# Nanobody replacements against an antibiotic biosynthesis monooxygenase

The target is an antibiotic biosynthesis monooxygenase from Pseudomonadota.

Target sequence: MTHLIAIAATARAKANRSEELGAAFMALVAPSRAEPGSIVYELHRSTQDADLWMVYEVWASQEAFDAHLATAHLQAFLGRAPELVEGDIDIQPFVPLTRAP

Starting nanobody, numbered sequentially along the chain: QVQLVESGGGSVQPGESLRLSCQASGRNSYLRTSAWYRQAPGKQRELVARIVGTSDITYGDSAWGRFTISRDNTRNTVYLQMTSLNVEDTAVYYCNGGTILSADKPGDRDYWGRGTQVTVSS

This is the structural model for those sequences.
Amino acid sequence: MTHLIAIAATARAKANRSEELGAAFMALVAPSRAEPGSIVYELHRSTQDADLWMVYEVWASQEAFDAHLATAHLQAFLGRAPELVEGDIDIQPFVPLTRAP
Amino acid sequence: QVQLVESGGGSVQPGESLRLSCQASGRNSYLRTSAWYRQAPGKQRELVARIVGTSDITYGDSAWGRFTISRDNTRNTVYLQMTSLNVEDTAVYYCNGGTILSADKPGDRDYWGRGTQVTVSS
């Protein structure tokens, strides 16, 4: 049996690149929601730091999340990310404790 | 801070097998790229195997046909199954991992374990 995976993915934009990073993230939303196993995919912007962006994700399984990282739309984003993102993208996986499978 | 810890090394005789494990833990420890490198005394560190995601695998020349890399993201662990070992495989084996933005090669966005000794002798 597979278990749900929740992901908090956080990225900080390079100086003067926040709107461009946000647009790049926005372009991921619809294709990501269309993937098999996508349950939640929601883009957020920090209210205290305009350069900080976060995607909250829930996937039906680890395999679904792994497949997401291999998609053409995610790979295209990752190809641009080094020019837009300061440092790394922080990916924190969680087990949802209150969401039914 | 990501930590990579290797295990499974040891002493074996030629022809035997070993399975190495590398467990990742800590903040941002979901690593997209994982690899095994090795370094024998007096030699440069060389790639043994690399895996990107769960199925994009590259083997170094020394590992071809004898070693298998695999990844279990549920356990956050990468394995190296080594078979038909010979004395030339004696080395310290190092786990390497890179974040989602890392290149396919060691760099600023990757991490290294301390290594585990593999010794093949009769």

All structures and outcomes here are model predictions, plausible but untested by experiment.

## 1. N28→D and T99→G

The binder's N28, in CDR1, lies against target D90 and hydrogen-bonds to the I91 backbone. T99, in CDR3, hydrogen-bonds to target D88. The mutant ranks lower than the starting design, which is retained. Both bonds disappear: aspartate brings negative charge beside D90, and glycine has no hydroxyl to offer D88. Either could be costly.

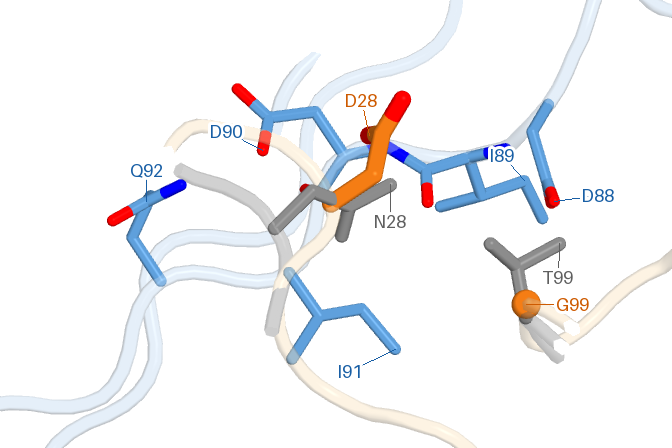
N28→D and T99→G near target D88, D90 and I91, with old side chains gray, new ones orange and target residues blue. The close-ups each come from a single predicted structure, whose polar contacts are dashed; a bond that most other predictions lack is treated as absent in the text.

## 2. Y30→H and I100→V

In CDR1, Y30 rests on the target's helical F65 and L69 and hydrogen-bonds to D66. CDR3's I100 meets target L69, L78 and I91. This pair is computed to be strongly unfavorable. The model cannot place the mutant reliably, perhaps because both smaller side chains cover less of this hydrophobic patch.

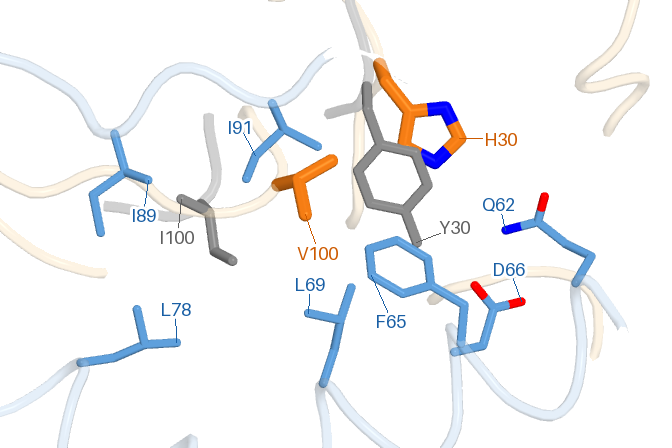
Y30→H and I100→V with target F65, D66, L69, L78 and I91.

## 3. R27→L and Y30→I

CDR1's R27 forms a salt bridge with target D90 and touches Q92, while Y30 covers F65 and L69. The mutant underperforms badly in silico, and its position on the target is uncertain. Leucine cannot form a salt bridge, and isoleucine lacks tyrosine's ring and hydroxyl, so either loss may matter.

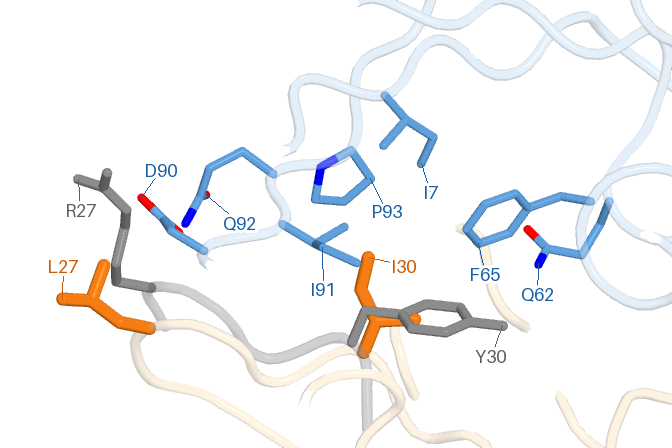
R27→L and Y30→I with target F65, D90, I91 and Q92.

## 4. R27→K and R32→L

R27 pairs with target D90, whereas R32, also in CDR1, only grazes Q75. The replacements are predicted to weaken binding. No dependable complex emerges, and the old contacts offer little explanation, since lysine keeps the charge and R32 is peripheral.

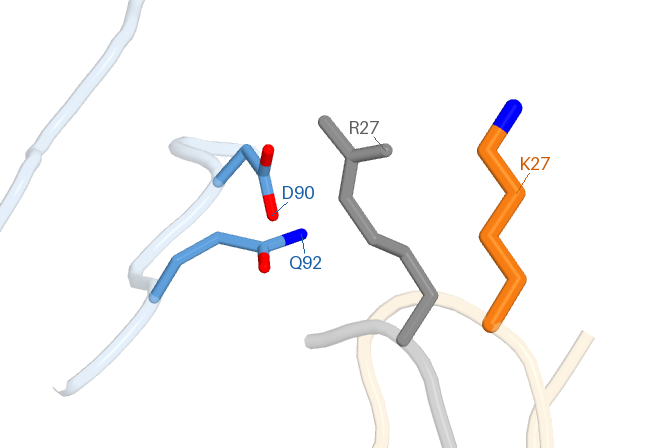
R27→K with target D90 and Q92.

## 5. I100→T and L101→F

The binder's I100 contacts target L69, L78 and I91, and its neighbor L101 lies along the target loop at V85, D88 and I89. The mutant ranks far lower and has no well-defined binding mode. Threonine's hydroxyl may suit the hydrophobic patch poorly, or the phenyl ring may fit the loop awkwardly.

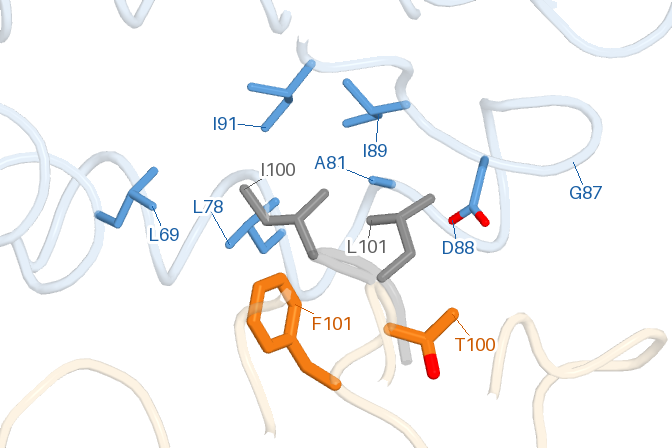
I100→T and L101→F laid onto the earlier design's pose, with target L69, L78, D88, I89 and I91.

## 6. R27→K and R109→Y

R27 has its salt bridge to target D90. CDR3's R109 makes another to D88 and hydrogen-bonds to the G87 backbone. This mutant outperforms the starting design in silico and becomes the best design so far, carrying both replacements forward.

K27 has no persistent partner, and Y109 simply leans against target D88. The binder's Y30 gains I91 and leaves L69, while L101 loses V85. The salt bridges thus appear dispensable, perhaps because exposed ion pairs compete with water, although the contacts do not explain the gain.

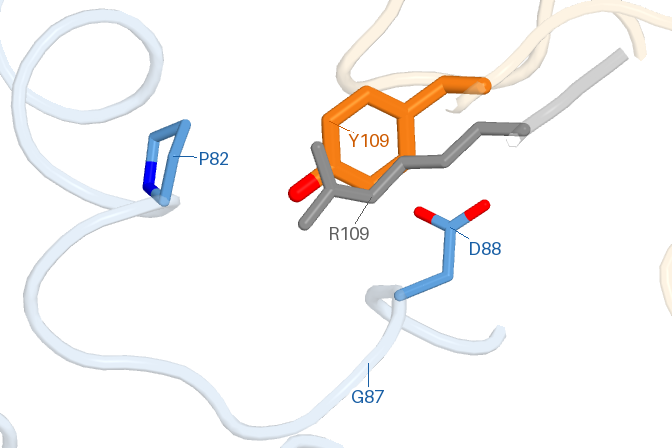
R109→Y with target P82, G87 and D88.

## 7. T54→N and L101→F

T54, in CDR2, now just brushes target D66, and L101 contacts D88 and I89. Compared with the best design so far, the pair is computed to be highly unfavorable. N54 only skims Q62 and D66, yet F101 adds target L78, A81, P82 and V85. Broader contact is evidently no guarantee, and the cause of the decline remains unclear.

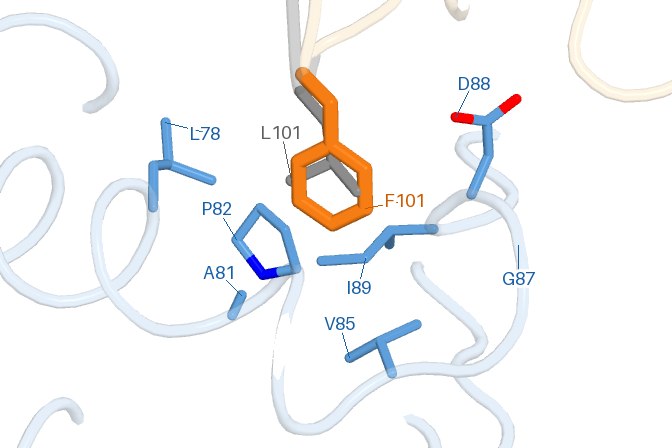
L101→F with target L78, A81, P82, V85, D88 and I89.

## 8. Y30→R and L101→H

Y30 now hydrogen-bonds to target Q62 and sits against F65 and I91, while L101 adjoins D88 and I89. Binding is predicted to weaken sharply, and the model finds no convincing arrangement. Both replacements bring polar groups to largely nonpolar contacts, where shedding water is probably costly.

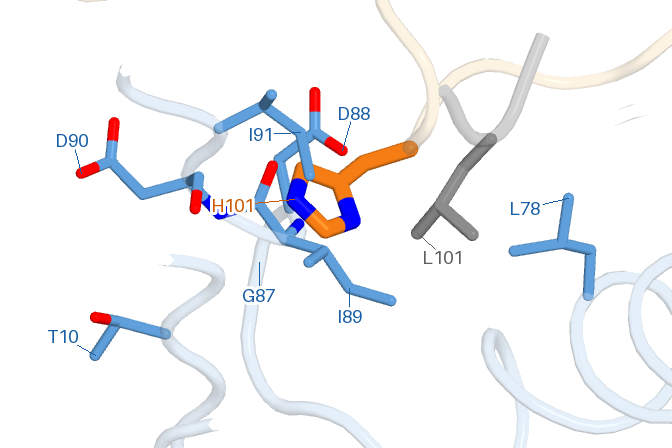
L101→H laid onto the earlier design's pose, with target L78, D88 and I89.

## 9. R32→D and L101→V

R32 lightly touches target L69 and Q75, and L101 meets D88 and I89. The mutant ranks much lower, with no trustworthy placement. Valine may be too short to reach the loop, while aspartate adds negative charge near an already acidic target.

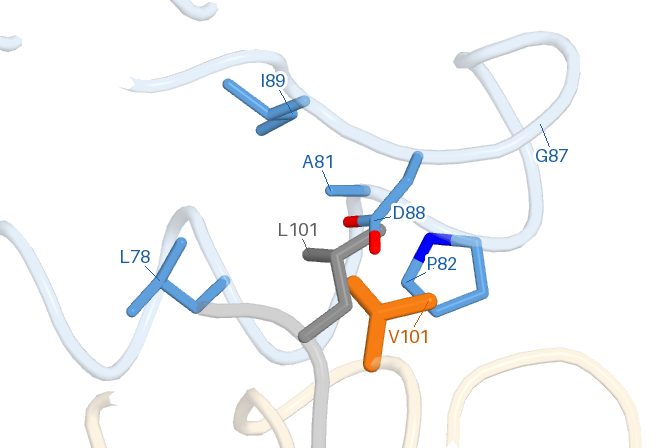
L101→V laid onto the earlier design's pose, with target L78, D88 and I89.

## 10. R32→L and I100→Y

R32 sits at the fringe of target L69 and Q75, whereas I100 nestles among L69, L78, I89 and I91. In silico, the mutant underperforms by a wide margin and its docking is unresolved. Tyrosine may crowd the isoleucine site, but R32→L also appeared in the lower-ranked mutant 4 and could contribute.

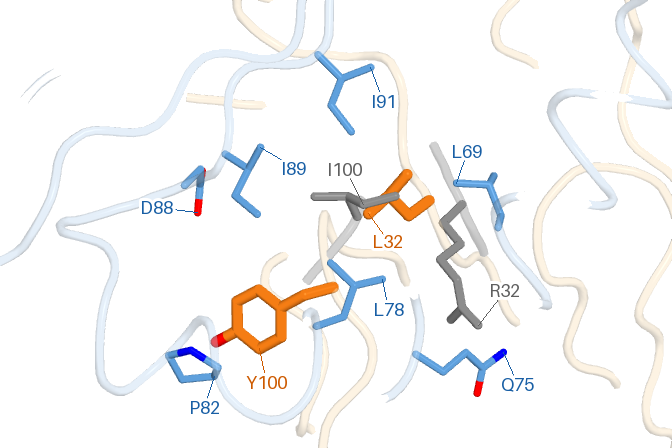
R32→L and I100→Y with target L69, Q75, L78, I89 and I91.

## 11. Y30→V and I100→V

The binder's Y30 and I100 both contact target I91, with Y30 extending to F65 and Q62, and I100 to L69, L78 and I89. The replacements are computed to be very unfavorable, leaving the complex ill-defined. Valine is nonpolar, so the likely shortfall is size and shape, or the missing tyrosine hydroxyl.

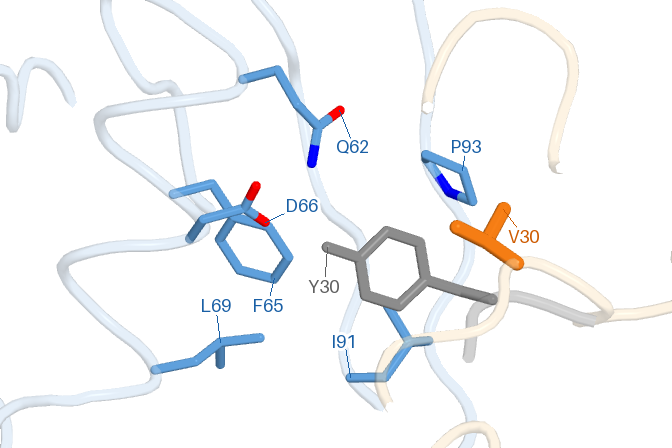
Y30→V laid onto the earlier design's pose, with target Q62, F65 and I91.

## 12. Y30→R and R32→T

Y30 engages target Q62, F65 and I91, and R32 has only glancing contact with L69 and Q75. The mutant ranks far below the best design so far and cannot be positioned with confidence. As in mutant 8, arginine may be a poor substitute for a ring against F65, though its effect is not isolated.

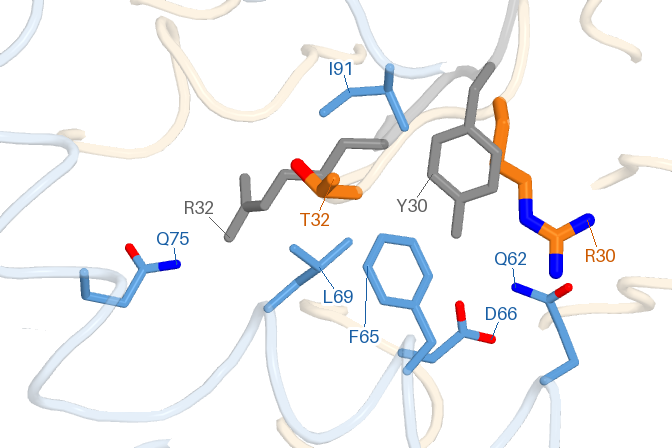
Y30→R and R32→T with target Q62, F65, L69, Q75 and I91.

## 13. N28→Y and L101→M

N28 hydrogen-bonds to the backbone of target I89 and I91 and touches D90. L101 rests against D88 and I89. The pair is predicted to strengthen binding, and both replacements join the best design so far.

Y28 gives up the hydrogen bonds and lies along target D88, I89 and D90. M101 keeps leucine's partners and adds A81, P82 and V85. Phenylalanine reached these too, so methionine's advantage, if any, may be a slender, flexible chain that adapts to the space between helix and loop. Either replacement could account for the gain.

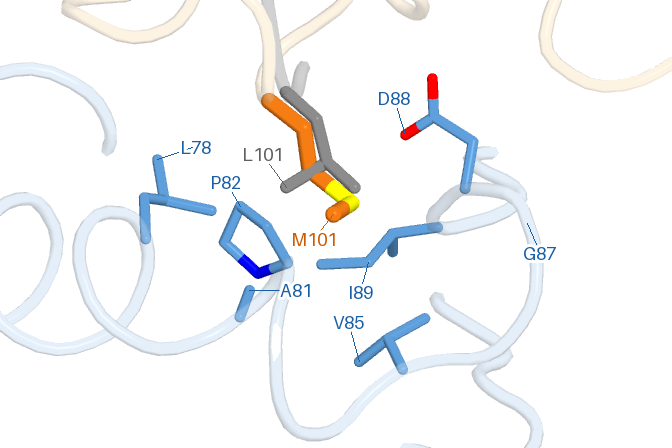
L101→M with target A81, P82, V85, D88 and I89.

## 14. Y28→R and T54→F

Y28 spans target D88 to D90. T54 now contacts Q62 and hydrogen-bonds to D66 through both backbone and side chain. The mutant falls far lower in the ranking. R28 retains only D90, without a salt bridge, and F54 touches Q62 and E63 but loses the bonds to D66. The binder's Y30 also loses its bond to Q62, and M101 leaves V85, suggesting a wider disturbance.

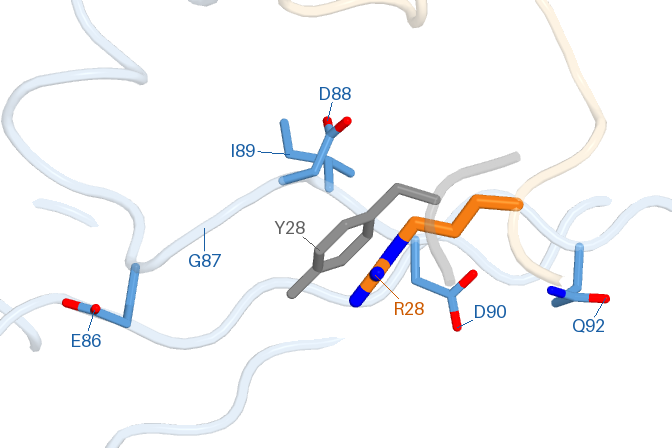
Y28→R with target D88, I89 and D90.

## 15. Y30→R and K105→E

Y30 bonds to target Q62 and covers F65, I91 and P93. K105, in CDR3, lies against target P82. A large weakening of binding is predicted, with no credible bound structure. Losing the ring is again a plausible cause, as is reversing a charge near the acidic loop.

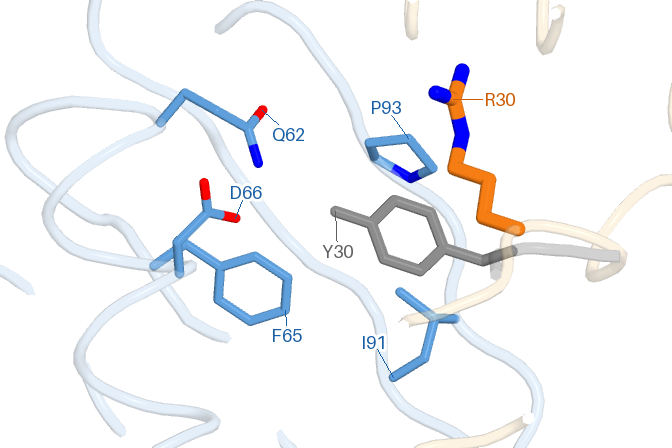
Y30→R laid onto the earlier design's pose, with target Q62, F65, I91 and P93.

## 16. I100→E and K105→Q

I100 fits against target L78, I89 and I91, and K105 against P82. The mutant underperforms severely in silico, and its orientation is undetermined. Burying glutamate among hydrocarbon side chains is probably expensive, though glutamine's share cannot be separated.

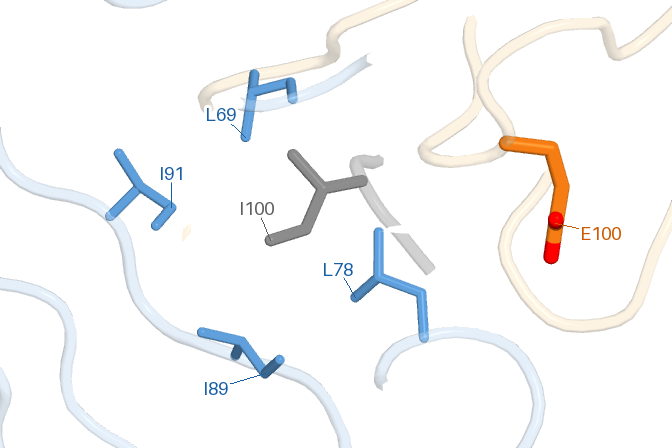
I100→E laid onto the earlier design's pose, with target L69, L78, I89 and I91.

## 17. T54→K and Y109→W

T54 touches target Q62 and hydrogen-bonds to D66, while Y109 rests on D88. The combination is computed to be markedly unfavorable. K54 gains a salt bridge to target E63 but keeps only its backbone bond to D66, and W109 adds G87. The binder's framework residue N73 loses a hydrogen bond to Q62, and M101 loses V85. The new contacts apparently do not repay these losses.

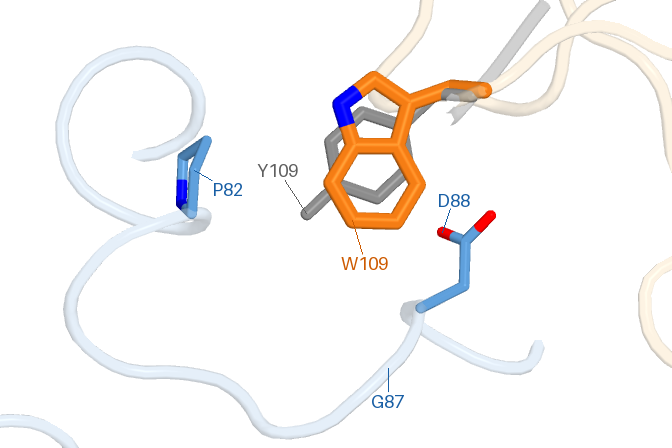
Y109→W with target P82, G87 and D88.

## 18. Y30→K and K105→I

Y30 contacts target Q62, F65, I91 and P93, and K105 contacts P82. The mutant ranks much lower than the best design so far, and the model settles on no reliable complex. Lysine probably cannot reproduce tyrosine's flat face, and isoleucine at 105 may carry its own cost.

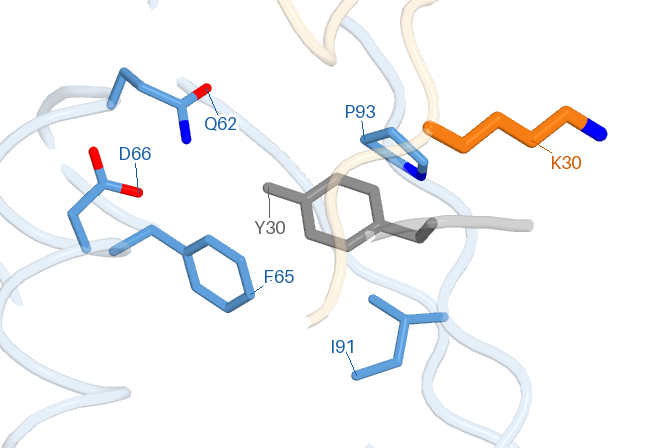
Y30→K with target Q62, F65, I91 and P93.

## The resulting design

Mutant 13 is the overall best, carrying R27→K, N28→Y, L101→M and R109→Y. It ranks far higher than the starting design, and its predicted interface is moderately confident.

Final sequence: QVQLVESGGGSVQPGESLRLSCQASGKYSYLRTSAWYRQAPGKQRELVARIVGTSDITYGDSAWGRFTISRDNTRNTVYLQMTSLNVEDTAVYYCNGGTIMSADKPGDYDYWGRGTQVTVSS

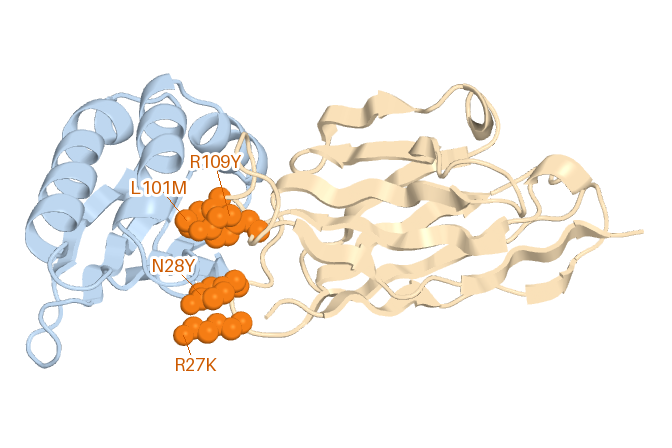
The whole final complex, with the target pale blue, the binder pale orange and side chains that differ from the start as orange spheres.

## What this target wants

The predictions favor close coverage of the target's hydrophobic surface. On the binder, that means tyrosine at 30 against target F65, I91 and P93, isoleucine at 100 against L78, I89 and I91, and a flexible nonpolar chain such as methionine at 101, reaching A81, P82 and V85.

Around this core, they favor tyrosines at binder positions 28 and 109 along target D88 to D90, and small hydrogen-bonding residues: T54 for target D66, N73 for Q62 and T99 for D88.

They disfavor shrinking residues 30 or 100, putting charged or polar groups into the core, phenylalanine at 101, bulk at 54 and negative charge beside target D90. Salt bridges appear optional. Because every mutant combines two replacements, these preferences are inferences from pairs.